Biochemist: The target is a bacterial PTS EIIB type-2 domain-containing protein, with this sequence: MKDKVNILLVCGYGVGSSLLLKMTAEKQMVKYGINAEMKHTSAGEASGFSDWADIIAVNSKLADIVNEREFPGKHIIKIMNIMNGDEVGSAINNVVQEYYKDAIKR

The starting minibinder is: SSPELEALKEEQLENFEELIEQFDSEEAKRHFFELVRGFRRTGDSEAVLDRFRRKDGVSDELVDFAEGFFDHLEDFLEEKRNQ

The two are predicted to dock like this:
């Protein structure tokens, strides 16, 4: 019964665009009242977070790099527009509502 | 350029400005807003990034963040042109 979700944000080769995605997601976690810990990383380093991560939010252009074989039993969310708060927030919230309801704050 | 693409570009710039407001440093925020203002005027991301890199108090981390935005913007607009 997890009351906090670990979210890994992955976009591009560099950490700059992954930080953009992370900051976009952080605003959405406040909006949805989700208790989350967030880390961002490059695509090449993402597999090192497999044990820690519950949810992986990844730019859809990198879906082949971040897949179920690297993250067994984890929830992978594909994001088309990393700056679209509504897309990022609703995608994460859908997973949290179904699998991590105890992480939702009142 | 089409009015639809210009509106999408402006929305992305506004989203970036909202993220900029989260920085604690007023100096960093000033430099980011100057970067965005210059880009709105010229459309030249390389020129505005060159000026941004040269500002006092602009770390490599801030440069990476700004470069990440323009990389995203270029990819996003290219996808929209192809739809």

All structures and outcomes here come from a prediction model and are untested by experiment.

How should the binder's F65L variant rank against the starting design?

Structural biologist: Above it in predicted binding, so it becomes the current lead. On binder helix 4, leucine covers target L19, L20 and M23 just as phenylalanine does, while binder Q22 loses M23. This hydrophobic patch apparently needs no ring, though the contacts don't explain the gain.

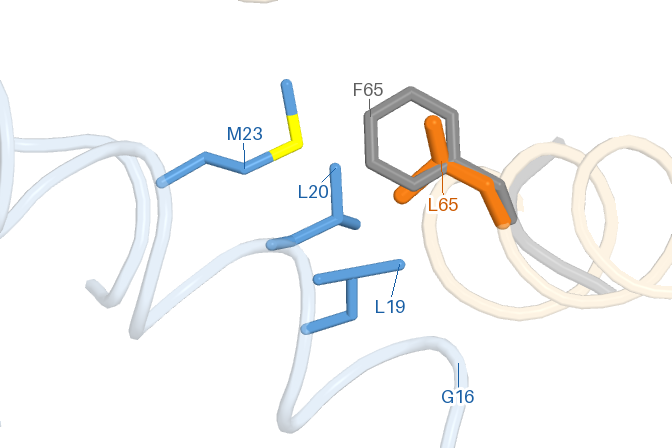
F65L beside target L19, L20 and M23, with the old side chain gray, the new one orange and target residues blue. Only one of the repeated predictions is pictured each time, with dashes for its possible hydrogen bonds; the discussion ignores those that don't recur across predictions.

Biochemist: Is Q12W deleterious to binding?

Structural biologist: Yes, severely, in the prediction. On binder helix 1, glutamine only grazes target N81 and M83. Tryptophan lies against both, but binder H72 loses M83, so the large ring may disturb the neighboring packing.

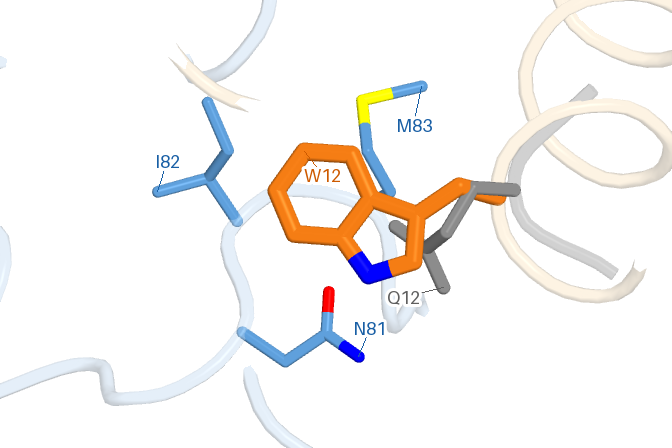
Q12W beside target N81 and M83.

Biochemist: Would D75K bind more weakly than the current lead, or more strongly?

Structural biologist: More weakly, the model suggests. The helix 4 aspartate forms a salt bridge with target K61, whereas lysine rests against target Y13. Binder E79 picks up a bridge to K61, but placing a positive charge near that lysine is probably unfavorable.

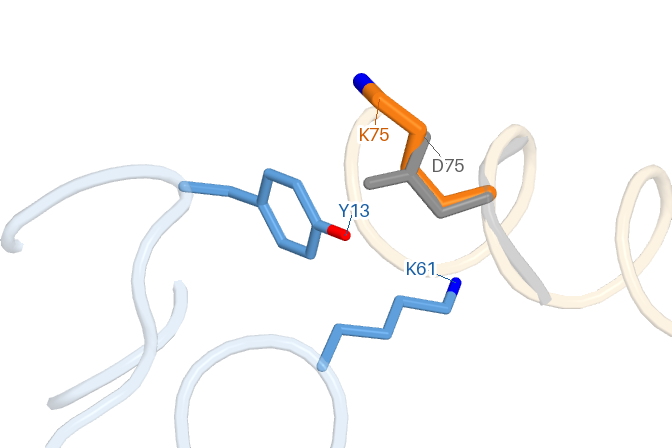
D75K with target Y13 and K61.

Biochemist: Does H72F gain or lose affinity?

Structural biologist: It gains predicted affinity and becomes the current lead. Histidine on helix 4 touches target I82 and M83; phenylalanine keeps them and adds N81. A nonpolar ring plausibly suits this largely hydrophobic loop better. Meanwhile, the bridge to target K61 passes from binder D75 to E79.

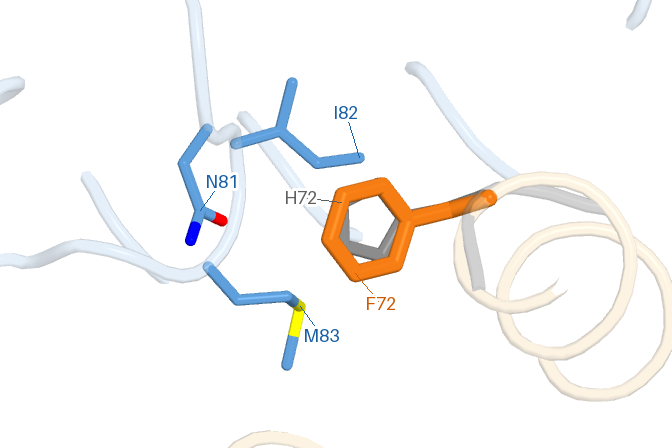
H72F beside target N81, I82 and M83.

Biochemist: Does L19A make the binder less effective?

Structural biologist: Yes, far less effective, as modelled. The helix 1 leucine sits against target M23 and M83, while alanine merely brushes target L20 and M23. New contacts elsewhere, including binder D71 and F72 with target Y13, don't compensate. A methyl group probably leaves this space underfilled.

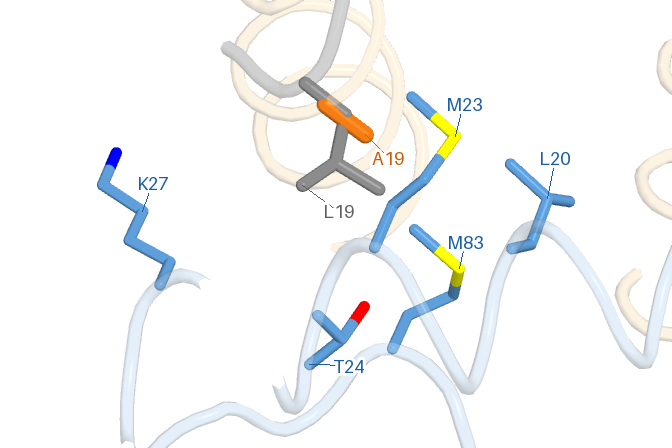
L19A with target L20, M23 and M83.

Biochemist: Is Q12W+E79S a gain-of-affinity combination?

Structural biologist: No, predicted affinity falls sharply. Binder W12 contacts target N81 and M83 and hydrogen-bonds to N81, but binder F72 leaves M83 and picks up target C11 and S17. Serine at 79, on helix 4, gives up the bridge to target K61 and finds no lasting partner. Tryptophan is also costly alone, so the serine's share is unclear.

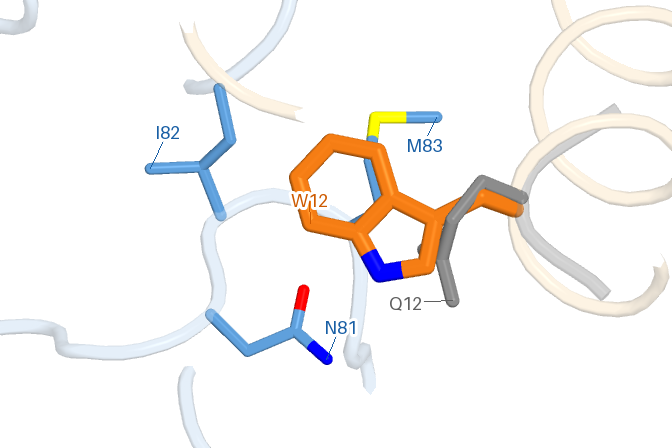
Q12W, from Q12W+E79S, beside target N81 and M83.

Biochemist: Where should L19F+F72Y rank against the current lead?

Structural biologist: Far below it in predicted binding. In the lead, binder L19 and F72 both meet target M83; the variant has no reliable placement from which to read contacts. Extra bulk at 19 or a hydroxyl at 72 could disrupt that packing, but the effects can't be separated.

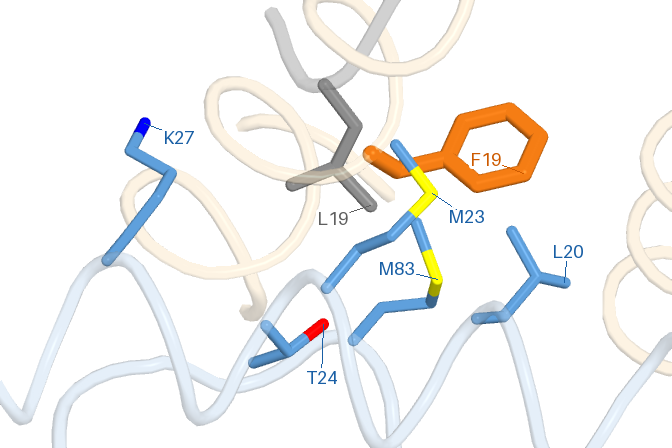
L19F, with the variant laid onto the earlier design's pose, near target M23 and M83.

Biochemist: Is L19V harmful to binding?

Structural biologist: No, it is predicted to be about neutral, and the lead keeps leucine. Valine retains target M23 and trades M83 for L20, while binder Q22 gains a hydrogen bond to the backbone of target M23. Set beside alanine, this suggests that enough hydrophobic bulk matters more here than reaching M83.

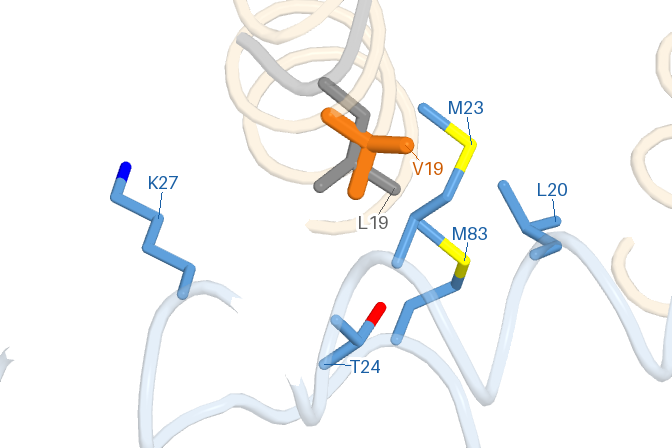
L19V with target L20, M23 and M83.

Biochemist: Would E18D bind more weakly or more strongly?

Structural biologist: Probably neither; the predictions are roughly equal, so glutamate stays. On helix 1, it forms a salt bridge with target K27, which the shorter aspartate hardly reaches. Binder D75 regains target K61 and joins F72 against target Y13. Either these offset the loss or the K27 bridge contributes little.

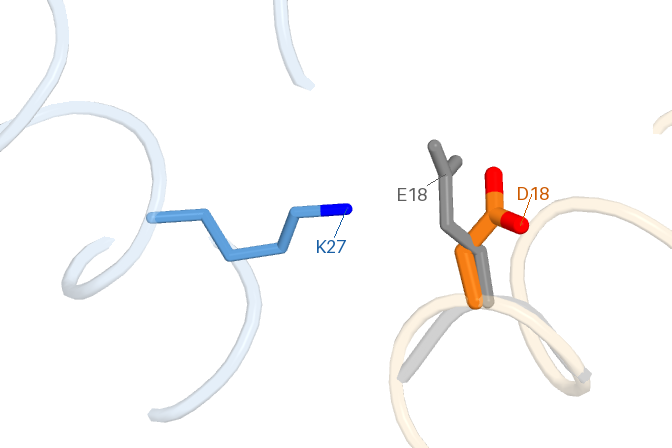
E18D beside target K27.

Biochemist: Does G68E gain or lose affinity?

Structural biologist: It loses a great deal of predicted affinity. The helix 4 glycine lightly touches target G16, S17 and L20. Glutamate contacts target S18 and L20 and hydrogen-bonds to the backbone of target L19. Despite that bond, a long, charged side chain probably fits poorly where the helices approach closely.

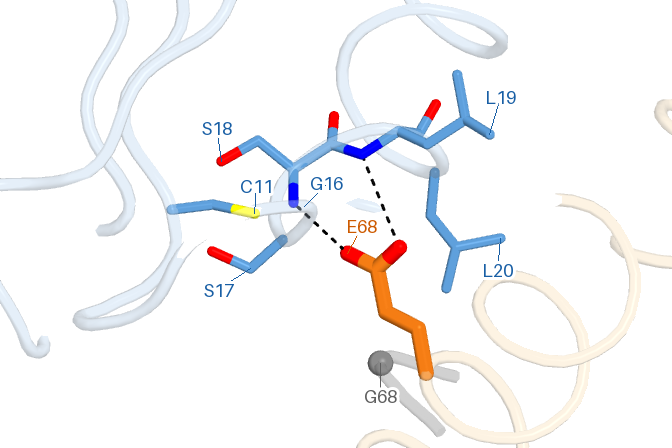
G68E among target G16, S17, S18, L19 and L20.

Biochemist: Does Q22H+E61S make the binder less effective?

Structural biologist: Yes, much less, according to the model, which cannot place it confidently. In the lead, binder Q22 on helix 1 lies against target K27, and binder E61 on helix 4 against target L19. Histidine is more rigid and serine shorter, so either might spoil that packing, but neither can be singled out.

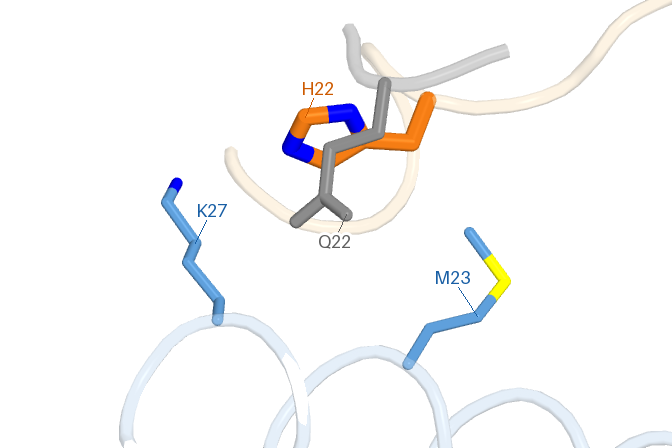
Q22H, from Q22H+E61S, near target M23 and K27.

Biochemist: Is N15V a gain-of-affinity change?

Structural biologist: No, it greatly reduces predicted affinity and leaves the binding pose uncertain. The helix 1 asparagine rests against target M83 and hydrogen-bonds to its backbone. Valine's side chain cannot make that bond, which may help position the binder.

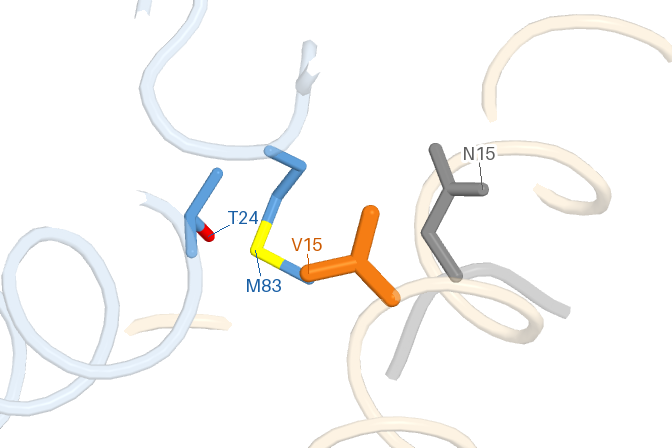
N15V, laid onto the earlier design's pose, near target T24 and M83.

Biochemist: How should F76P rank against the current lead?

Structural biologist: Far lower, by prediction. Phenylalanine leans on target N81, whereas proline makes no persistent contact, and binder E79 loses its bridge to target K61. Proline lacks a backbone amide hydrogen and probably distorts helix 4, so the cost may go beyond the missing ring.

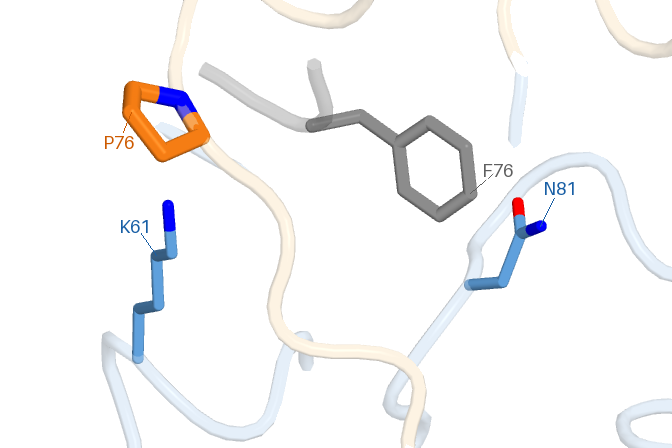
F76P with target K61 and N81.

Biochemist: Is L65M deleterious?

Structural biologist: No, its computed effect is roughly neutral, and leucine stays. Both side chains cover target L19 and L20, consistent with a patch that accepts different aliphatic shapes. Binder D71, F72 and D75 also pick up target Y13, without a clear benefit.

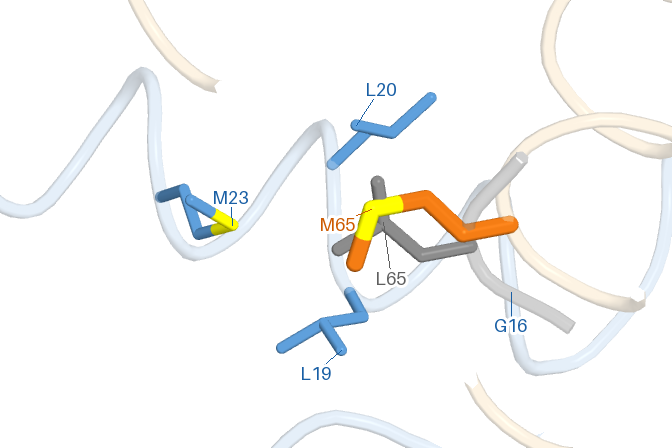
L65M beside target L19 and L20.

Biochemist: Would D64Y bind more weakly or more strongly?

Structural biologist: Much more weakly, the model predicts, with no dependable pose. The helix 4 aspartate only skims target V15 and G16. There may be too little room for tyrosine, though without a pose that remains a guess.

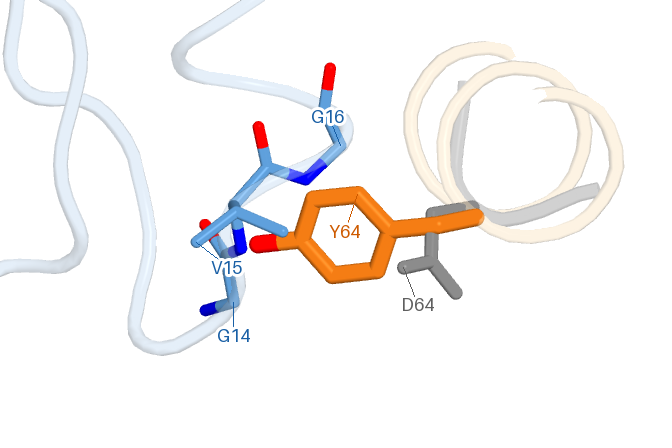
D64Y, laid onto the earlier design's pose, near target G14, V15 and G16.

Biochemist: Does F16W+L65V gain or lose affinity?

Structural biologist: Neither; predicted affinity is about conserved, and the lead stands. On helix 1, position 16 trades target L20 for M83, while valine at 65 keeps target L20 but loses target L19. The binder again picks up target Y13. Both changes preserve hydrophobic character, though one could be masking the other's effect.

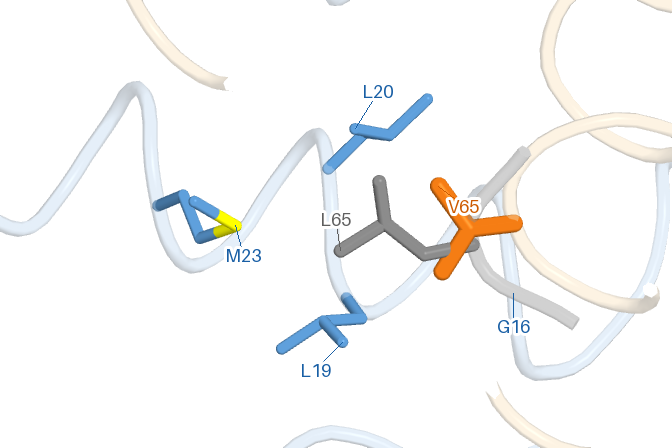
L65V, from F16W+L65V, beside target L19 and L20.

Biochemist: Does Q12N+F23L make the binder less effective?

Structural biologist: No, it is predicted to bind better and becomes the current lead. Where glutamine only grazes the target, binder N12 hydrogen-bonds to target N81 and rests against M83. In the loop after helix 1, leucine at 23 largely gives up phenylalanine's contact with target M23. Binder D71, F72 and D75 engage target Y13, as they also do in neutral variants. A compact amide at 12 plausibly helps, but neither change is isolated.

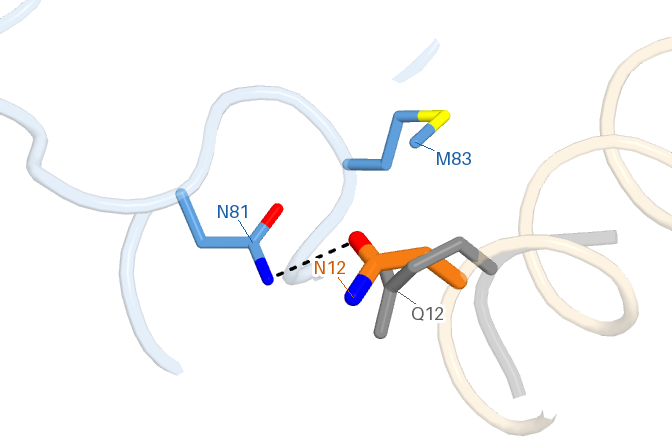
Q12N, from Q12N+F23L, beside target N81 and M83.

Biochemist: Which design is best overall?

Structural biologist: That one, carrying Q12N+F23L+F65L+H72F. Its modelled interface is confident, and its predicted binding is far better than the starting design's. Its sequence is: SSPELEALKEENLENFEELIEQLDSEEAKRHFFELVRGFRRTGDSEAVLDRFRRKDGVSDELVDLAEGFFDFLEDFLEEKRNQ

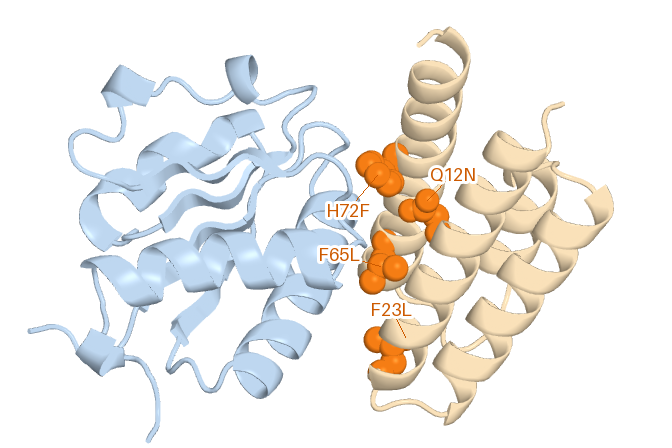
The whole final complex, with the target pale blue, the binder pale orange and side chains that differ from the start as orange spheres.

Biochemist: What does this target want from a binder?

Structural biologist: The predictions favor hydrophobic cover for target L19, L20, M23, I82 and M83, supplied by binder positions 16, 19, 65, 69 and 72. That means leucine or valine at 19, leucine or methionine at 65, and phenylalanine over histidine at 72. The best design also keeps phenylalanine at 16, 69 and 76, the last against target N81.

Around that core, they favor binder N15 bonding to the backbone of target M83 and an acid at 75 near target K61 and Y13. Binder N12 with L23 is favored as a pair, while the bridge from binder E18 to target K27 seems dispensable.

On the binder, they disfavor tryptophan at 12, valine at 15, alanine at 19, tyrosine at 64, glutamate at 68, lysine at 75 and proline at 76, along with the pairs L19F+F72Y and Q22H+E61S. Added bulk where the binder only just touches the target tends to cost predicted affinity, even when it brings a new hydrogen bond.